# Editing an antibody against a tetratricopeptide repeat protein

The target is a tetratricopeptide repeat protein from the PVC group of bacteria. Its site spans helices and loops, mixing hydrophobic side chains, charged groups and exposed backbone.

Target sequence: MTPAELKQSALKDARPPAGLGEAALALWYLKKGDWDKSHAIAQDLHDAHGAWIHGLLHLIEGDLSNARYWFAEAGRPPVKPAQAEALWDEIATVVLA

Starting antibody Fv: VH: EVQLLESGPGLVKPSQTLSLTCTVSGGSVSDDDYRWSWIRQHPGKGLEWIGYIYKGDSTYYNPSLKSRVAMSVDTSKNQFSLTLSSVTAADTAVYYCARAHRRYKGRLIWGQGTLVTVSS VL: DIQMTQSPSSLSASVGDRVTIACRASQSVFGFLNWYQQKPGKAPKLLIYAASKLQSGVPSRFSGSGSGTDFTLTISSVRPEDFATYFCQQGFIFPLTFGQGTKVDIK

Predicted starting complex, target first:
């Protein structure tokens, strides 16, 4: 599955595709607009991908200090809110590779 | 059940300061899960978000109004307030207070609204 | 600022008609899109949040779809109490912005 296919699924489908890894599932729910479910999945991930998605979630929420904390935990540079879509694409590319 | 009720003068003269207060019941203005917000609706126009106050003193104002807006919280009365300075007829609107969820920025709980007319 | 554009600005419908209202954002708001119903003299009432999630107590004839920039509110079979004005609102980035509204009138 490609990032474009994951994004199209969030646009068209009521439920996520079967067989997504948890990081991809968190990204699907975030694109769908379900912040709470995306956050629950990301917070239970204990790796750099989970931290990166967690940072994106707080960036979108507007809690910028918390977003910077999680980007640092992921080993990733900070990102501004206007760049949230590009960041989602970047994370999806890495996670689905 | 949280309820919000706007209060303040219905008529304000041009160049004066519009002042409104929102009284919250069934919840607390000190609840950090919410941004305490103001929204206005002009006759024949859409809704315009004015801004929020969060954690009692953290504010964000719509850039279109930022130079004229101030917000505050009175925790002892469980109220939050809006001032809008230097009003003109363009500020005539129904003003709503609202509770916004911190994470969704939607799912608003709205007050009943109060009409403010700016006229000589 | 993210511009929200609704179409149509108004429409007339008969009871039982299917009604569809479009909302377009000037840039992606992901799925952070809300729909409100407003009757004259009343505050807006939340119908749909997160683009497609029905608020508790809202009839199932209301539905929402979309993600990114293009969103739709649908009333599958209009009832007399549905004649109102409908607004979309993006909840993605401050300042929050609303569509200009769509008035649904009795034909």
């Amino acid at each position: 599955m490609t990032p474009a296919e994951l994004k199209q699924s969030a646009l068209k489908d009521a439920r996520p595709p079967a067989g997504l890894g948890e990081a991809a599932l968190a990204l699907w729910y975030l694109k769908k607009g379900d912040w709470d479910k995306s956050h629950a999945i990301a917070q239970d991930l204990h790796d750099a991908h989970g931290a990166w998605i967690h940072g994106l979630l707080h960036l979108i929420e507007g809690d910028l200090s918390n977003a910077r904390y999680w980007f640092a935990e992921a080993g990733r540079p900070p990102v501004k809110p206007a760049q949230a879509e590009a960041l989602w694409d970047e994370i999806a590319t890495v996670v689905l590779a | 059940e949280v309820q919000l009720l706007e209060s303040g003068p219905g008529l304000v003269k041009p160049s004066q300061t519009l002042s409104l207060t929102c009284t919250v019941s069934g919840g607390s203005v000190s609840d950090d899960d919410y941004r305490w917000s103001w929204i206005r609706q002009h006759p024949g126009k859409g809704l315009e978000w004015i801004g929020y106050i969060y954690k009692g003193d953290s504010t964000y104002y719509n850039p279109s109004l930022k130079s004229r807006v101030a917000m505050s919280v009175d925790t002892s009365k469980n109220q939050f307030s809006l001032t809008l300075s230097s009003v003109t007829a363009a500020d005539t609107a129904v003003y709503y207070c609202a509770r916004a969820h911190r994470r969704y920025k939607g799912r608003l709980i709205w007050g009943q609204g109060t009409l403010v007319t700016v006229s000589s | 600022d993210i511009q929200m554009t609704q179409s149509p600005s108004s429409l007339s419908a008969s009871v039982g008609d299917r009604v569809t209202i479009a909302c377009r954002a000037s840039q992606s708001v992901f799925g952070f899109l809300n729909w409100y119903q407003q009757k004259p003299g009343k505050a807006p009432k939340l119908l749909i949040y997160a683009a497609s999630k029905l608020q508790s107590g809202v009839p199932s004839r209301f539905s929402g779809s979309g993600s990114g920039t293009d969103f739709t509110l649908t009333i599958s079979s209009v009832r007399p109490e549905d004649f109102a004005t409908y607004f979309c609102q993006q909840g993605f980035i401050f300042p929050l912005t609303f569509g200009q509204g769509t008035k649904v009138d009795i034909k």

All structures here are predictions, and the outcomes are computed from them rather than measured. Binder residues are marked HC (heavy chain) or LC (light chain), and unmarked residues are the target's. Numbering is sequential along each chain. Each step edits the incumbent, the best design so far.

## LC glycine 31 to lysine and phenylalanine 32 to leucine

How does this pair fare against the starting design? It is predicted to fare far worse.

LC Gly31 makes a backbone-to-backbone hydrogen bond with target Lys31, while LC Phe32 rests against Leu30, Gly33, Trp35 and Ile60. The variant cannot be placed reliably. Added bulk, the lost ring or both could be responsible.

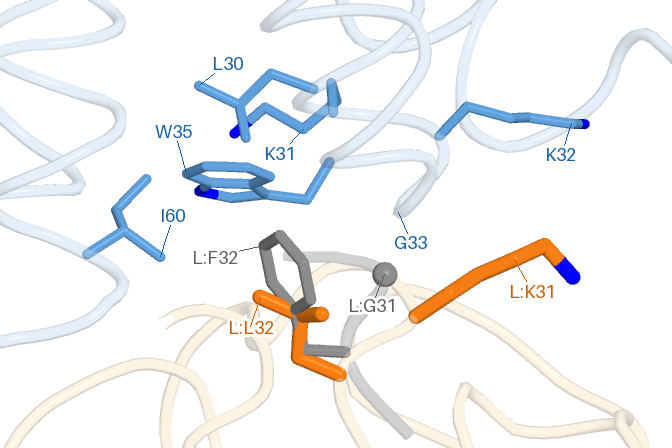
LC glycine 31 to lysine and phenylalanine 32 to leucine, with old side chains gray, new ones orange and target residues, including Lys31 and Trp35, blue. Each close-up shows one of several predicted models, with close polar atoms joined by dashes; the discussion ignores those that don't recur across predictions.

## HC tyrosine 104 to asparagine, LC serines 28 and 52 to threonine

Is this step affinity-enhancing, affinity-reducing or affinity-neutral? Strongly affinity-reducing, by prediction.

HC Tyr104 lies against Trp35 and Asp36 and hydrogen-bonds to the latter. LC Ser28 bonds to Glu85, and LC Ser52 has no lasting contact. No dependable pose emerges. Losing the tyrosine ring is a plausible cause, though it is not tested alone.

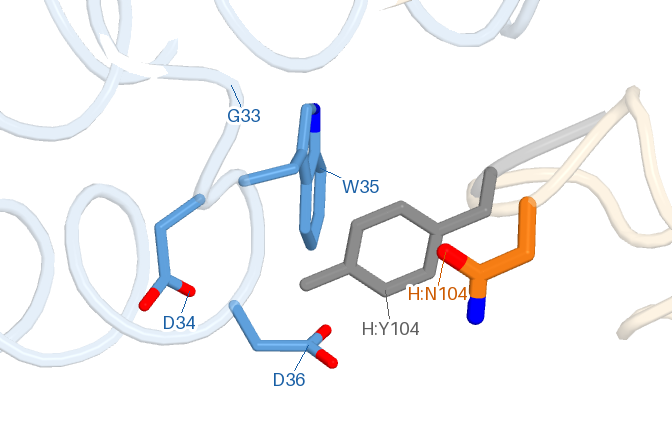
HC tyrosine 104 to asparagine, beside target Trp35 and Asp36.

## LC phenylalanine 32 to tyrosine

Does binding get worse or better with tyrosine here? Far worse, the prediction says.

The edit adds only a hydroxyl to the ring touching Leu30, Gly33, Trp35 and Ile60, yet the binding arrangement becomes uncertain. A polar group may be costly to bury in these surroundings.

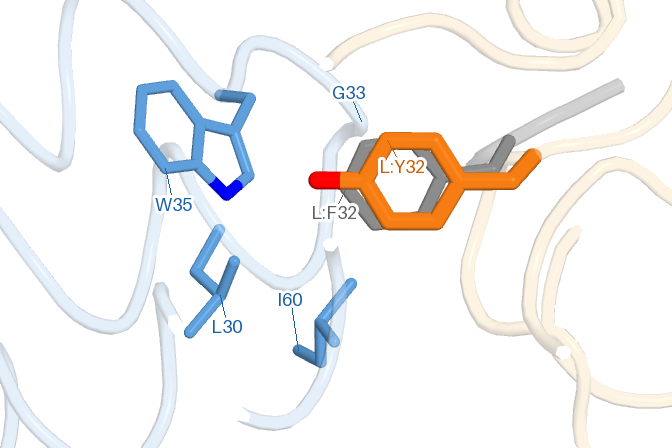
LC phenylalanine 32 to tyrosine, among target Leu30, Gly33, Trp35 and Ile60.

## LC phenylalanine 32 to tryptophan

Is binding enhanced by tryptophan? No, predicted binding is greatly diminished.

The variant finds no convincing placement. Its double ring may be too broad for the space LC Phe32 occupies by Gly33 and Trp35.

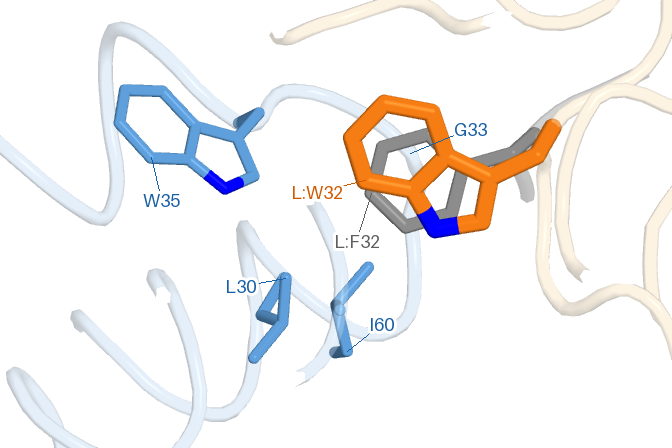
LC phenylalanine 32 to tryptophan, near target Gly33, Trp35 and Ile60.

## HC arginine 103 to glutamine and LC phenylalanine 30 to tyrosine

How does this variant compare with the incumbent? It fares far worse in the modelling.

HC Arg103 leans on Trp35 and forms a salt bridge with Glu61. LC Phe30 covers a patch of Leu30, Lys31, Ile60, Ala84, Glu85 and Trp88. The edits remove a charge and add a hydroxyl, and the unresolved complex leaves their effects inseparable.

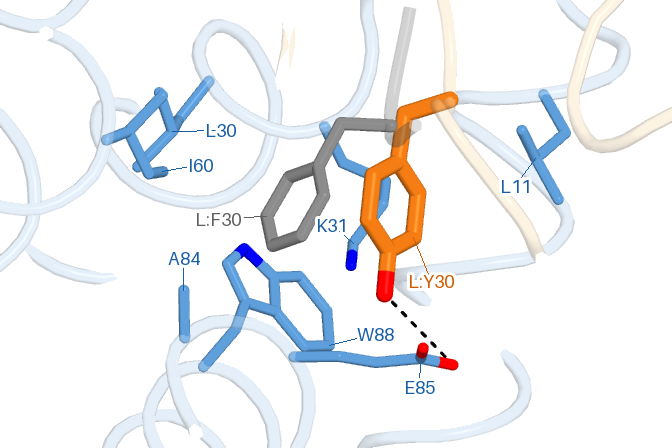
LC phenylalanine 30 to tyrosine, near target Ile60, Glu85 and Trp88.

## LC alanine 50 to arginine

Would you class this edit as enhancing, reducing or neutral for affinity? It is computed to be sharply affinity-reducing.

LC Ala50 only grazes Lys32 and Gly33. With arginine, no reliable complex appears, perhaps because a long, positive side chain crowds the surface or repels Lys32.

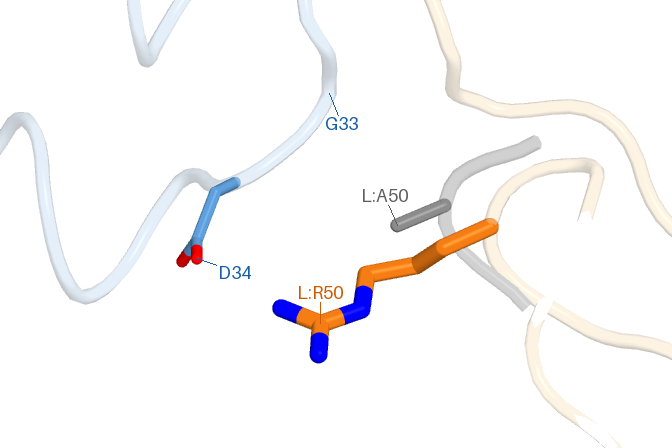
LC alanine 50 to arginine, beside target Gly33 and Asp34.

## LC glycine 31 to aspartate

Can you tell whether aspartate makes binding worse or better? Much worse, as modelled.

A charge pair with target Lys31 or Lys32 looks possible, but the pose becomes uncertain. Both replacements of LC Gly31 appear in losing variants, suggesting that its backbone bond leaves little room for a side chain.

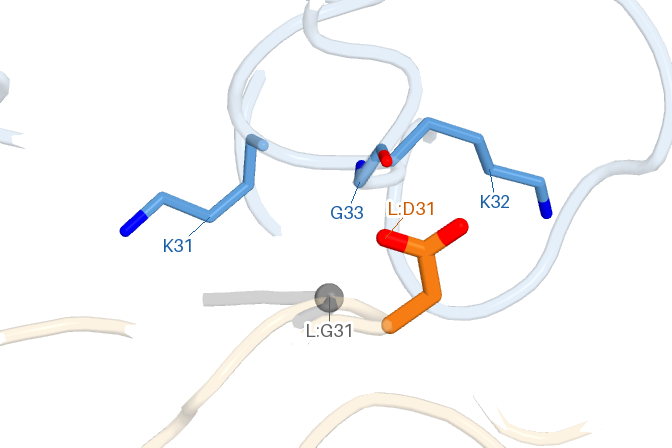
LC glycine 31 to aspartate, beside target Lys31, Lys32 and Gly33.

## LC phenylalanine 30 to tyrosine and phenylalanine 32 to tryptophan

Do these edits together enhance binding? No, it is expected to be greatly diminished.

Both original rings touch Leu30 and Ile60, and enlarging them yields no trustworthy structure. LC Trp32 already loses alone, so this step says little about LC Tyr30.

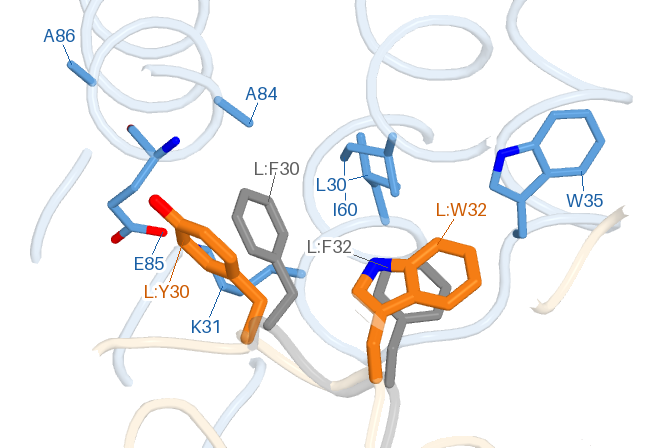
LC phenylalanine 30 to tyrosine and phenylalanine 32 to tryptophan, laid onto the earlier design's pose near target Leu30, Trp35 and Ile60.

## LC phenylalanine 30 to leucine

How does leucine fare against the incumbent? It fares far worse in prediction.

The antibody no longer settles clearly on the target. Leucine is hydrophobic, but its short, branched side chain may not span the patch from Ile60 to Trp88.

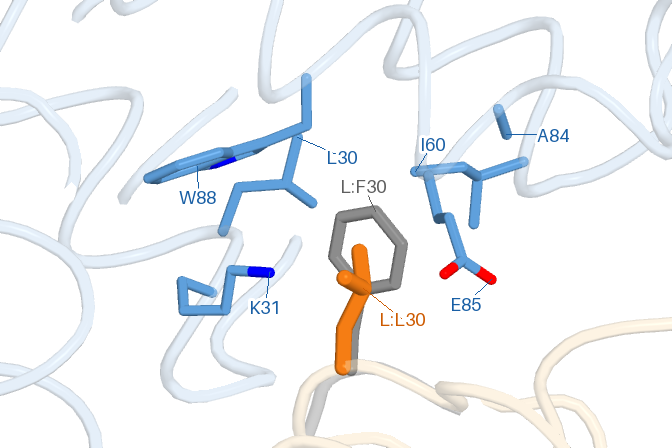
LC phenylalanine 30 to leucine, facing target Ile60, Glu85 and Trp88.

## HC arginine 35 to asparagine

Is asparagine affinity-enhancing, affinity-reducing or affinity-neutral? Markedly affinity-reducing, by computation, so the starting design remains the incumbent.

HC Arg35 hydrogen-bonds to the backbone of Glu61. Asparagine is probably too short to reach it, though there is no firm pose to inspect.

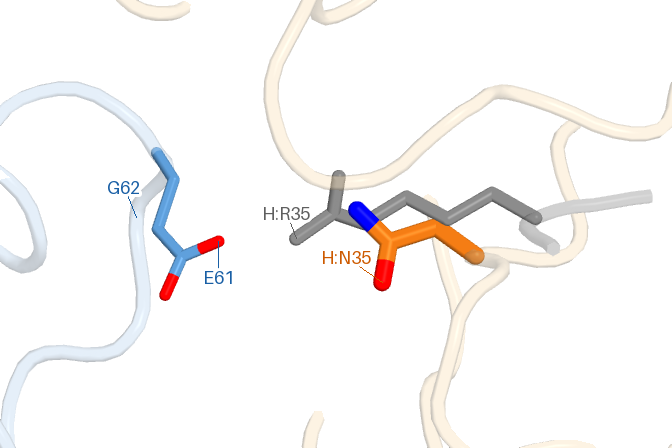
HC arginine 35 to asparagine, near target Glu61 and Gly62.

## LC phenylalanine 30 to methionine

Does binding get worse or better with methionine? Better, the prediction suggests, and this variant becomes the incumbent.

LC Met30 keeps the ring's contacts with Lys31, Ile60, Glu85 and Trp88, while Ala84 drops away and Leu30 is touched inconsistently. The contacts alone do not explain the gain, but a flexible, unbranched chain may reach where leucine cannot.

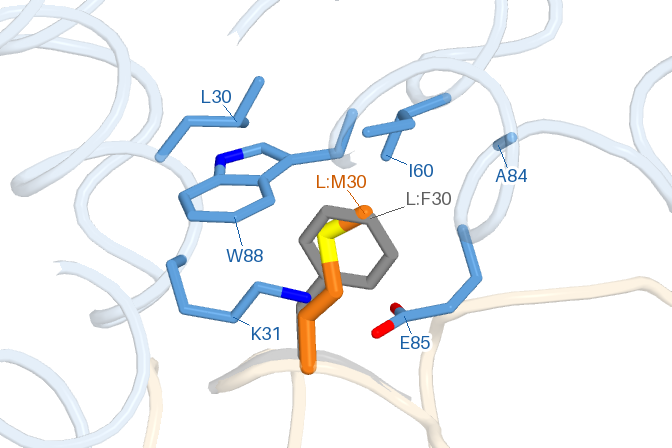
LC phenylalanine 30 to methionine, facing target Lys31, Ile60, Glu85 and Trp88.

## HC arginine 103 to histidine and LC isoleucine 93 to leucine

Is binding enhanced by this pair? Yes, predicted binding is enhanced, and both edits carry forward.

In the incumbent, HC Arg103 rests on Trp35 and now forms its salt bridge with Asp36. Histidine keeps the packing and hydrogen-bonds to Asp36 instead. LC Leu93 settles against Pro81 and Ala82, which isoleucine only brushes. Either edit could supply the gain.

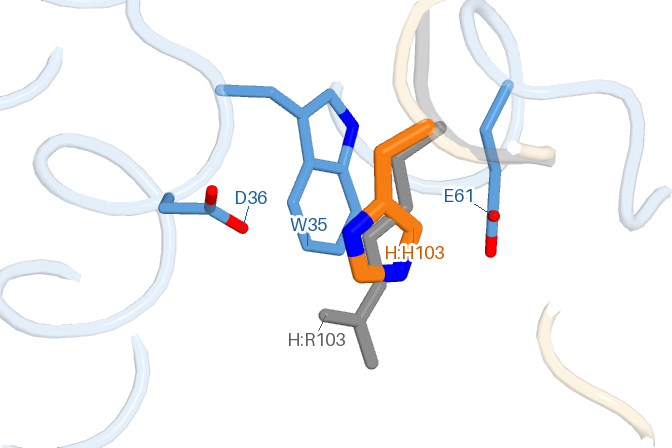
HC arginine 103 to histidine, near target Trp35, Asp36 and Glu61.

## HC tyrosine 54 to leucine and LC phenylalanine 32 to tyrosine

How does this variant fare against the new incumbent? Far worse, as computed.

HC Leu54 skims Gly62, where tyrosine has no stable contact. LC Tyr32 bonds to the Leu30 backbone but gives up packing against Leu30 and Trp35. HC Arg35 also loses its bond to Glu61, so several losses may contribute.

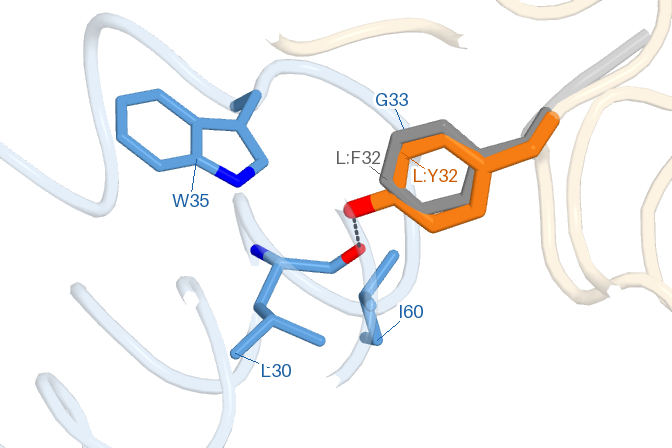
LC phenylalanine 32 to tyrosine, beside target Leu30, Trp35 and Ile60.

## HC tyrosine 54 to leucine and lysine 55 to glycine, LC phenylalanine 32 to tyrosine

Does this trio enhance affinity, reduce it or leave it unchanged? It greatly reduces predicted affinity.

Neither HC position holds the target steadily, before or after. LC Tyr32 again trades packing for a backbone bond. Elsewhere, HC His103 gains a hydrogen bond to Glu61, while HC Tyr104 stops packing against Asp36.

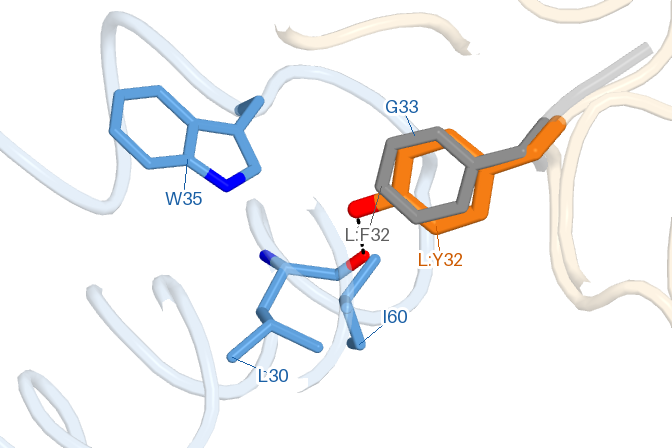
LC phenylalanine 32 to tyrosine, with target Leu30, Gly33 and Trp35.

## LC phenylalanine 32 to tyrosine, on the current incumbent

Is binding worse or better with this edit alone? Far worse, according to the prediction.

LC Tyr32 keeps all of phenylalanine's packing partners and adds the bond to the Leu30 backbone. These contacts do not explain the loss.

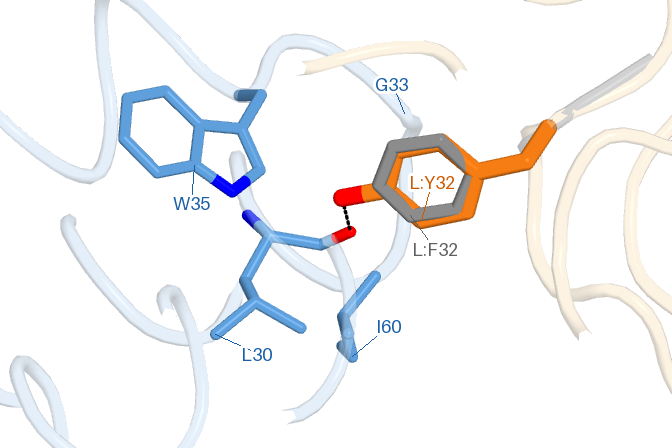
LC phenylalanine 32 to tyrosine, near target Leu30, Gly33, Trp35 and Ile60.

## LC methionine 30 to tryptophan, phenylalanine 32 to tyrosine and glutamine 55 to glutamate

Is binding enhanced by this combination? Yes, modelled binding is enhanced, and all three edits enter the incumbent.

LC Trp30 covers methionine's patch, adds Ala84 and hydrogen-bonds to Glu85, as suits a broad ring with a donor nitrogen. LC Tyr32 bonds to the Leu30 backbone and keeps its packing except on Trp35. LC position 55 makes no steady contact either way.

Elsewhere, HC Arg35 and HC Tyr104 gain bonds to the backbones of Gly62 and Trp35, respectively. HC His103 switches from Asp36 to Glu61, and LC Ser28 loses its bond to Glu85. Tryptophan may reseat the interface so that tyrosine fits, but no variant isolates its effect.

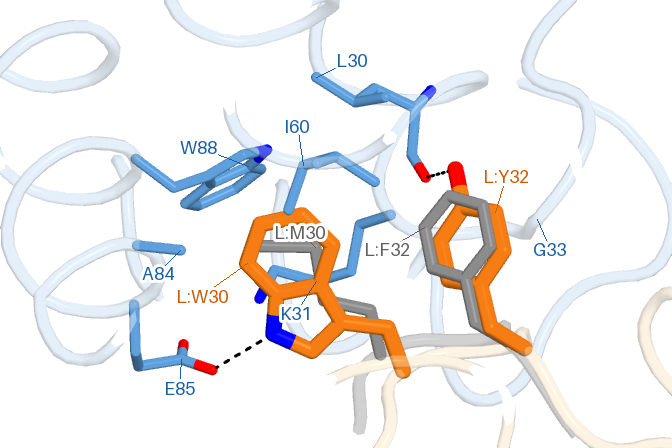
LC methionine 30 to tryptophan and phenylalanine 32 to tyrosine, near target Leu30, Ile60, Glu85 and Trp88.

## HC lysine 105 to tyrosine and LC tyrosine 32 to glutamate

How does this pair fare against the incumbent? It is predicted to fare far worse, and neither edit stays.

HC Lys105 bonds to the Ile60 backbone and lies along Glu61. The edits remove its positive charge and put an acid where LC Tyr32 meets hydrophobic Leu30 and Ile60. Either could explain why no credible pose remains.

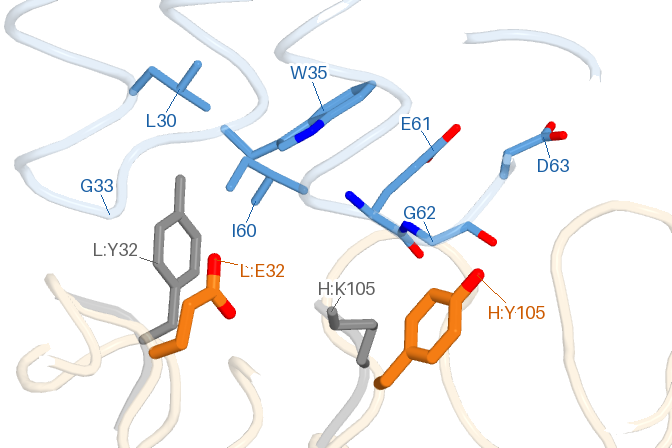
HC lysine 105 to tyrosine and LC tyrosine 32 to glutamate, laid onto the earlier design's pose near target Leu30, Ile60 and Glu61.

## What this target wants

The best design carries HC His103 with LC Trp30, LC Tyr32, LC Glu55 and LC Leu93. Its interface is confidently modelled, and it is predicted to bind far better than the start.

Final sequence: VH: EVQLLESGPGLVKPSQTLSLTCTVSGGSVSDDDYRWSWIRQHPGKGLEWIGYIYKGDSTYYNPSLKSRVAMSVDTSKNQFSLTLSSVTAADTAVYYCARAHRHYKGRLIWGQGTLVTVSS VL: DIQMTQSPSSLSASVGDRVTIACRASQSVWGYLNWYQQKPGKAPKLLIYAASKLESGVPSRFSGSGSGTDFTLTISSVRPEDFATYFCQQGFLFPLTFGQGTKVDIK

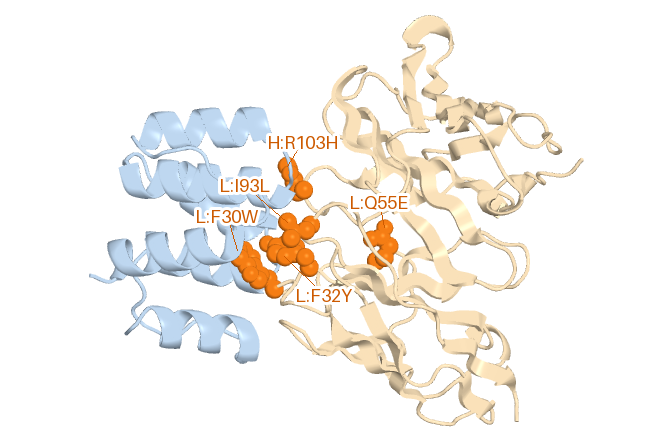
The whole final complex, with the target pale blue, the binder pale orange and side chains that differ from the start as orange spheres.

The predictions favor a far-reaching hydrophobic side chain at LC 30, over Ile60 and Trp88: methionine, or tryptophan with its accompanying edits. They favor glycine at LC 31 and a single aromatic ring at LC 32, where tyrosine succeeds only alongside LC Trp30 and LC Glu55. LC Leu93, introduced with HC His103, covers Pro81 and Ala82.

Around the acidic residues, they favor hydrogen-bond donors and positive charges: HC Arg35, HC Arg102 and HC Lys105 along Ile60 to Asp63, and LC Lys53 at Asp34, although HC Arg102 and LC Lys53 are never varied. HC His103 and HC Tyr104 add polar rings against Trp35.

They disfavor leucine at LC 30, charged side chains at LC 31, tryptophan at LC 32, arginine at LC 50 and shortening HC Arg35. Removing the ring at LC 32 or HC 104 also looks risky, though that evidence comes only from combined edits.